# Binder mutations against a Glc-family PTS IIA component

The target is the PTS system IIA component, Glc family, from Ignavigranum ruoffiae.

Target sequence: MFDFLRKNKNKEEKVKEFDLFAMVDGELVSIEEVEDPVFAQRMMGDGFAFKPTNGEVQSPCQAEILNVFPTKHAIALKNSGVEILLHFGIDTVALEGAPFEVQVQEGDQVSPNTDLAKIDLSAIKEAGKDDIMIVILTNGNETVEEMIIDQYGPVKRGDKIGSIRVK

Starting binder: MSELLKALKELREVMKEIKDMEPKEIRLLLYYISKKQGRNVIPVSVDPNVIELLYKGNYIEIRSREQLEEYIKKYEKQ

Backbone model:
Amino acid sequence: MFDFLRKNKNKEEKVKEFDLFAMVDGELVSIEEVEDPVFAQRMMGDGFAFKPTNGEVQSPCQAEILNVFPTKHAIALKNSGVEILLHFGIDTVALEGAPFEVQVQEGDQVSPNTDLAKIDLSAIKEAGKDDIMIVILTNGNETVEEMIIDQYGPVKRGDKIGSIRVK
Amino acid sequence: MSELLKALKELREVMKEIKDMEPKEIRLLLYYISKKQGRNVIPVSVDPNVIELLYKGNYIEIRSREQLEEYIKKYEKQ
Repeated sequence: MFDFLRKNKNKEEKVKEFDLFAMVDGELVSIEEVEDPVFAQRMMGDGFAFKPTNGEVQSPCQAEILNVFPTKHAIALKNSGVEILLHFGIDTVALEGAPFEVQVQEGDQVSPNTDLAKIDLSAIKEAGKDDIMIVILTNGNETVEEMIIDQYGPVKRGDKIGSIRVK
Repeated sequence: MSELLKALKELREVMKEIKDMEPKEIRLLLYYISKKQGRNVIPVSVDPNVIELLYKGNYIEIRSREQLEEYIKKYEKQ
């Protein structure tokens, strides 16, 4: 009885938190700088984005891969109940996966130093598309207490950029 | 009736009009359809010829009215 009460009390007071890292070399920008109002107005959820200088993409956090979309332009991740969508470019579904070499599969466990994809940025630009890389907390209203971005601006892949505190 | 099934049925009613819309207009339309049903249907990718939705960790890809009808029938059995 006494051990039962102690275990329940400790569970209820446990705080969950995980760090966020830069996925690519480039510039970390506010989600509001995305040139699509559905993303920029947080209609799909809170988030942030990268304007990449190259297409070598690592995971932004420790996570499980939930899905790799058939068109390869998006990957869904999960950590501590927080569902995270990585969306590569704007309107890039029309490219039918051609620029995207995804290096992970559903069910994989990844860390911030795990390679997720190699993306041909010039192919995206030649198709007339924006190569901005968007990170969205798709269930954040229900799962995220606070997302902190330490500093926007120039980043190197693997830099710590902030954290998520889970509800 | 699930949020997904309701959203798919609403999409069916506008499928014809989507062919003449810009991707940003399609995304906004699908967002409002999703919001009406509780926001668990996420329009990840939209194009006149391919719509990809995320629902509770699962993706759905729709490239034709025929595929949309197949999904509707599938989820009506649930």

All structures and mutation effects here are computed predictions, not measurements.

## Round 1

Do E10D and Y59S together undermine what the starting binder does well?

Prediction: No, they build on it, and the pair becomes the template. On binder strand 3, Tyr59 packs against target Asn67, Phe69 and Pro70. The smaller Ser59 keeps Phe69 and hydrogen-bonds to Asn67, while binder Gly57 loses its backbone bond to that residue. Position 10, in helix 1, makes no lasting contact either way, so serine seems the likelier cause, though neither mutation is tested alone.

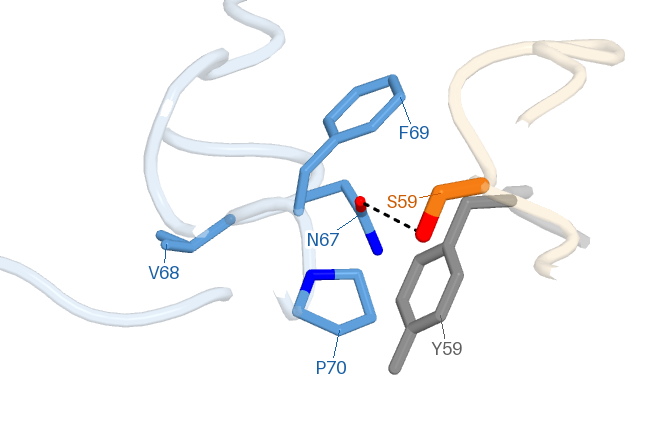
Y59S, old side chain gray and new orange, with target Asn67, Phe69 and Pro70 in blue. The close-ups each come from a single predicted structure, whose polar contacts are dashed; the discussion ignores those that don't recur across predictions.

## Round 2

Does R27Q leave binding intact?

Prediction: No, it impairs binding. Arg27, in binder helix 2, forms a salt bridge with target Asp36 and rests against Val38. Neutral glutamine keeps only the Val38 contact. Binder Lys24 gains salt bridges to target Asp36 and Asp91, apparently without making up the loss.

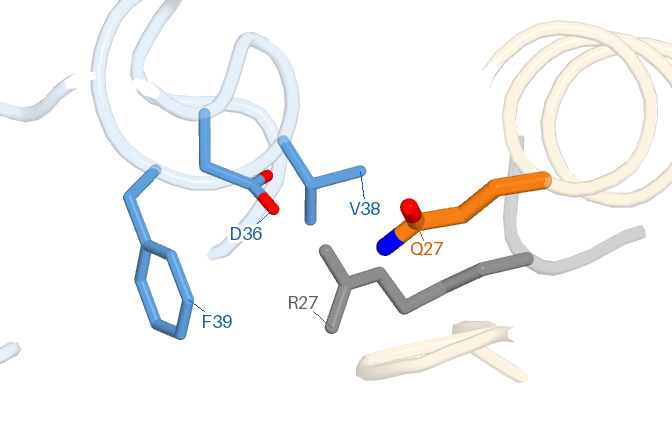
R27Q beside target Asp36, Val38 and Phe39.

## Round 3

Would passing over V44Y with E52Y mean missing a better binder?

Prediction: No, binding declines sharply, and no reliable complex emerges. In the template, Val44 on strand 1 sits against target Phe69 and Leu85. Glu52 on strand 2 touches Phe69, Thr71 and Val93, hydrogen-bonding to Thr71. Two bulky rings may crowd this surface, but their effects cannot be separated.

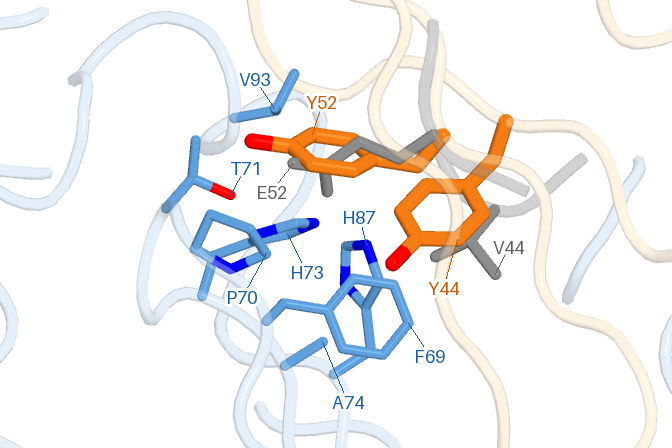
V44Y and E52Y overlaid on the template's pose, near target Phe69, Thr71, His73 and His87.

## Round 4

Should the pair V44I and E61D be avoided?

Prediction: Yes, binding drops steeply, leaving the binder's placement uncertain. Isoleucine adds a carbon where Val44 meets target Phe69 and Leu85. Aspartate removes one from Glu61, which lies against target Pro70 from strand 3. Both preserve the chemistry, suggesting that fit matters at one or both sites.

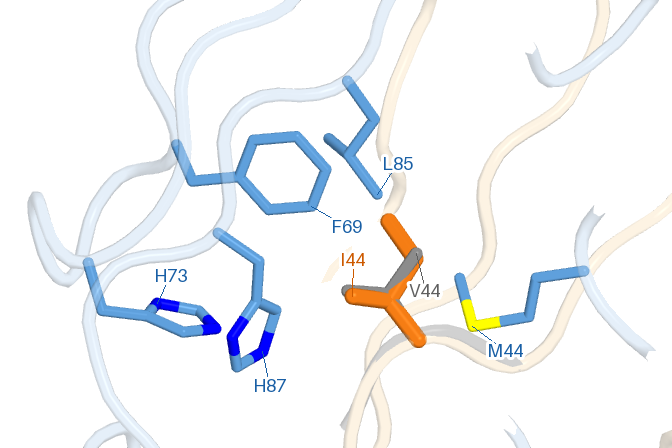
V44I overlaid on the template's pose, near target Met44, Phe69 and Leu85.

## Round 5

True or false: L28G with E61N weakens the binder.

Prediction: True, it becomes much weaker, with no dependable binding pose. Glycine removes the Leu28 side chain that covers target Val38 and Met43, and may loosen helix 2. Asparagine shortens and neutralizes the binder's contact with target Pro70. Either could be responsible.

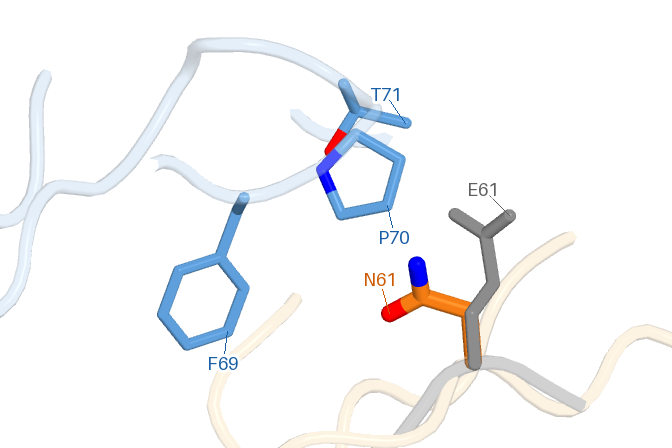
E61N overlaid on the template's pose, near target Phe69, Pro70 and Thr71.

## Round 6

Would S45D hurt how the binder sticks?

Prediction: No, it should help, and it joins the template. Ser45, on strand 1, hydrogen-bonds to target His73 and touches Val93. Aspartate keeps both, adds a hydrogen bond to His87 and packs against both histidines. Its two carboxylate oxygens plausibly serve this pair better than a single hydroxyl. Binder Ser59 also gains a backbone bond to target Asn67.

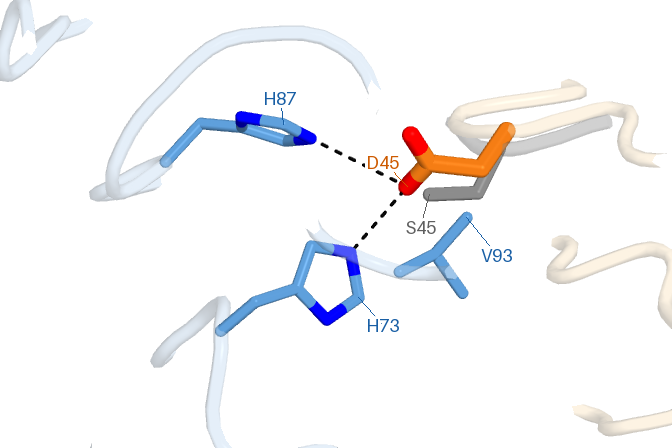
S45D beside target His73, His87 and Val93.

## Round 7

Do N40D and E61Y undermine the template's hold on the target?

Prediction: Yes, severely, and the model finds no convincing complex. Binder Asn40 lies in a loop without a regular target contact, whereas Glu61 touches target Pro70. A large ring at position 61 is the natural suspect, but the new charge at 40 could also matter.

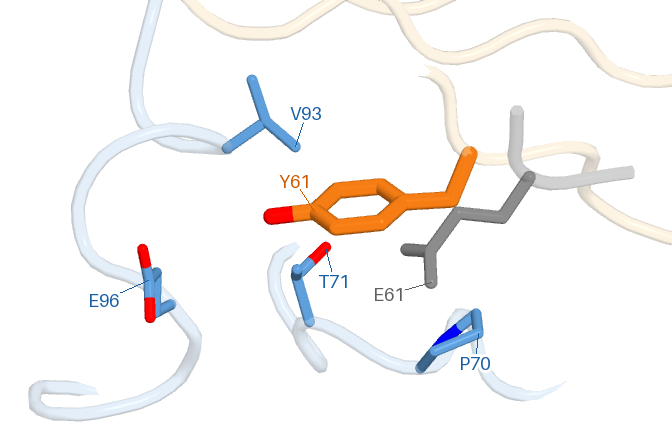
E61Y beside target Pro70, Thr71, Val93 and Glu96.

## Round 8

Does I42E leave binding intact?

Prediction: No, it badly impairs binding, and the docking becomes unreliable. Ile42, on binder strand 1, nestles against target Met44 and Thr138. Glutamate probably fails because it puts a charge, costly to strip of water, where a hydrophobic side chain fits.

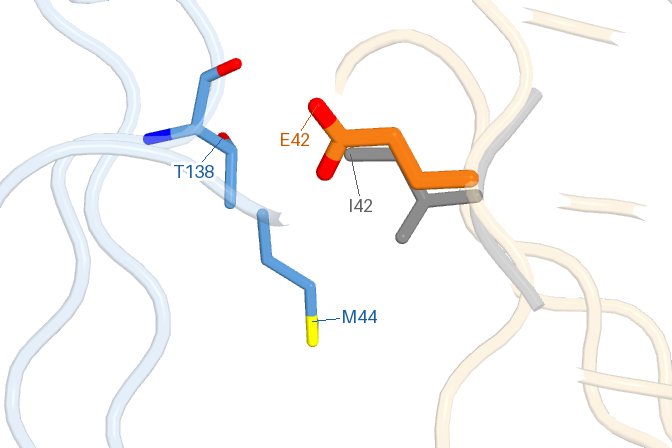
I42E overlaid on the template's pose, near target Met44 and Thr138.

## Round 9

Would discarding R27T mean missing a better binder?

Prediction: No, binding falls far below the template's, with no trustworthy pose. Short, uncharged threonine cannot reproduce Arg27's salt bridge to target Asp36, and may not reach Val38. Its branched shape also suits helices poorly.

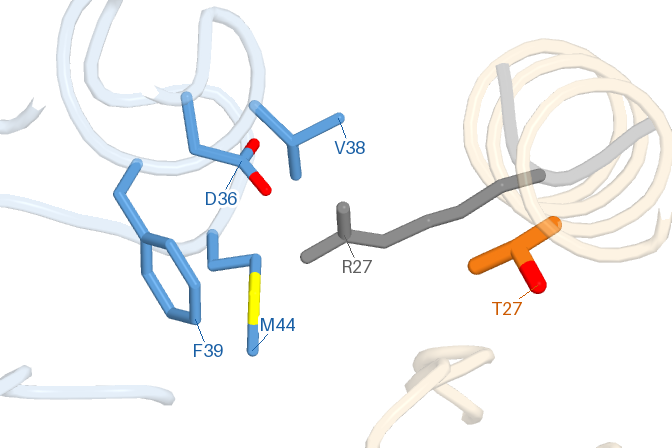
R27T overlaid on the template's pose, near target Asp36, Val38 and Phe39.

## Round 10

Should R27M be avoided?

Prediction: Yes, binding drops greatly, and the arrangement is left unresolved. Methionine is long and hydrophobic enough to suit target Val38 in principle, but offers Asp36 no charge. Glutamine, threonine and methionine share that lack, suggesting that positive charge matters here.

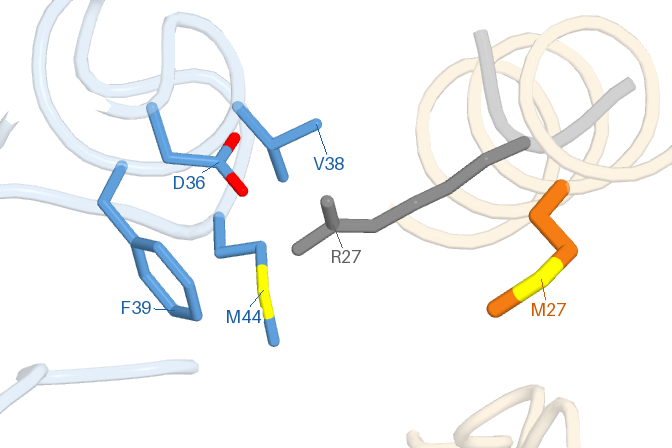
R27M beside target Asp36, Val38 and Phe39.

## Round 11

True or false: N58K weakens the binder.

Prediction: False, it becomes stronger, and the template takes up the mutation. Asn58, on strand 3, only grazes target Leu66, Asn67 and Glu106. Lysine forms a salt bridge with Glu106 and a hydrogen bond to the Leu66 backbone. Its reach and charge likely turn a marginal contact into a useful one.

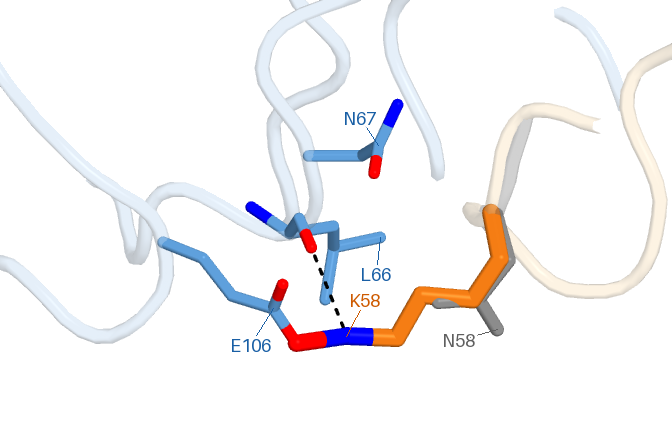
N58K beside target Leu66, Asn67 and Glu106.

## Round 12

Would K24L hurt the binder's grip?

Prediction: No, likely no real effect, so the template keeps lysine. Lys24, in helix 2, only brushes target Asp91, while leucine settles against Pro37. One modest contact seems to replace another.

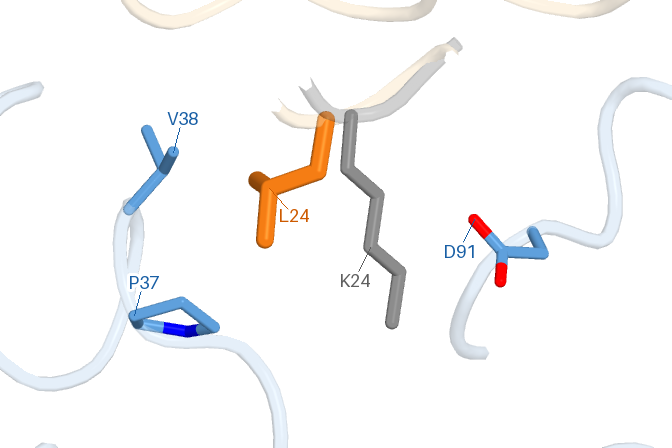
K24L beside target Pro37, Val38 and Asp91.

## Round 13

Do V44M and D45T undermine what the template does well?

Prediction: Yes, heavily, leaving no credible complex. Binder Val44 fits against target Met44, Phe69 and Leu85, where a longer side chain may lack room. Threonine removes the Asp45 carboxylate that bonds to target His73 and His87. The loss cannot be assigned to either alone.

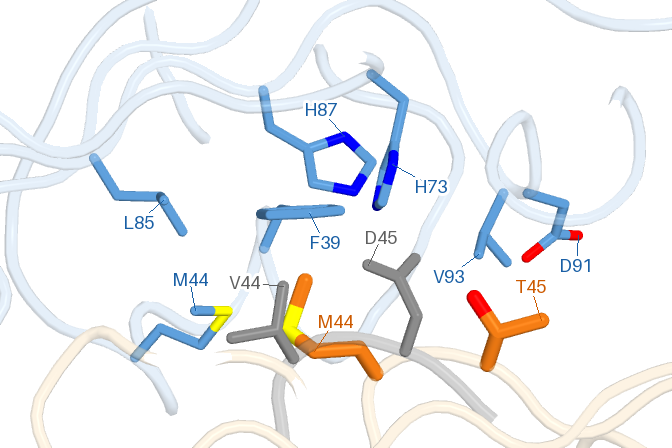
V44M and D45T beside target Met44, His73, Leu85 and His87.

## Round 14

Does Y31A leave binding intact?

Prediction: Yes, and it improves it, so alanine enters the template. Tyr31, in helix 2, packs against target Met43 and hydrogen-bonds to its backbone. Alanine gives up that bond but touches both Met43 and Val38. Removing the ring may let the helix sit more snugly, though the contacts do not fully explain the gain.

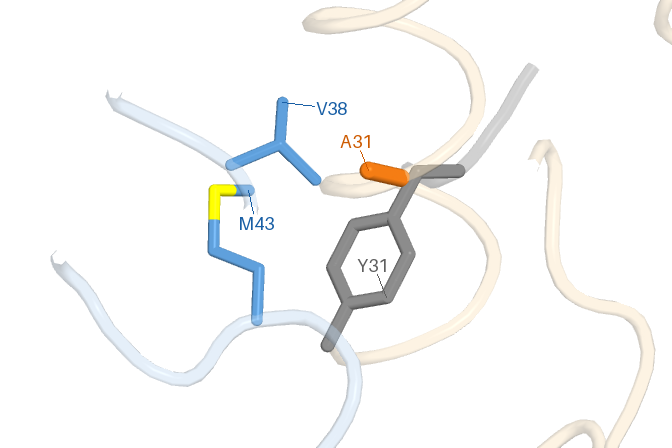
Y31A beside target Val38 and Met43.

## Round 15

Would leaving out R63L mean missing a better binder?

Prediction: No, binding declines drastically, and the model cannot place the binder with confidence. Arg63, in a binder loop, forms a salt bridge with target Glu96. Leucine cannot pair with an acid, which probably accounts for the loss.

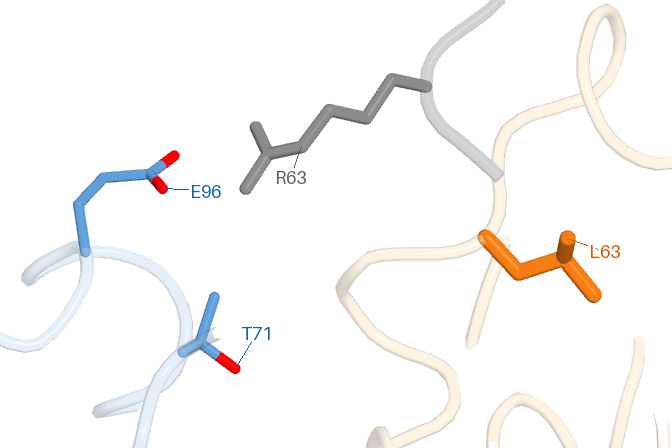
R63L overlaid on the template's pose, near target Thr71 and Glu96.

## What this target wants

The best design carries E10D, Y31A, S45D, N58K and Y59S. It is predicted to bind far better than the starting binder, with a confidently modelled interface.

Final binder: MSELLKALKDLREVMKEIKDMEPKEIRLLLAYISKKQGRNVIPVDVDPNVIELLYKGKSIEIRSREQLEEYIKKYEKQ

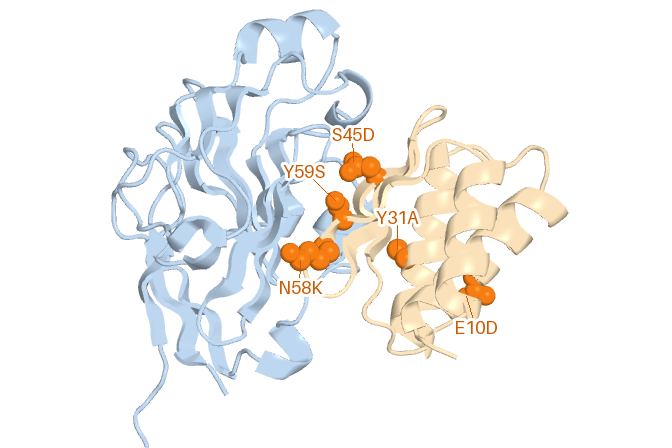
The final complex, target pale blue and binder pale orange, with side chains that differ from the start as orange spheres.

The predictions favor long, positive binder side chains facing the target's acids: Arg27 at Asp36, Lys58 at Glu106 and Arg63 at Glu96. They also favor Asp45 at target His73 and His87, hydrophobic Ile42 against target Met44, and small Ala31 against target Val38 and Met43. Position 24 tolerates lysine or leucine.

With less certainty, because these positions change only in pairs, they favor binder Val44 at target Phe69 and Leu85, Leu28 at Met43, Glu52 at Thr71, Ser59 at Asn67 and Glu61 at Pro70.

They argue against neutralizing position 27 or 63 and against an acid at 42. Enlarging Val44 or replacing Glu61 also looks risky, since every pair doing either is predicted to bind far worse.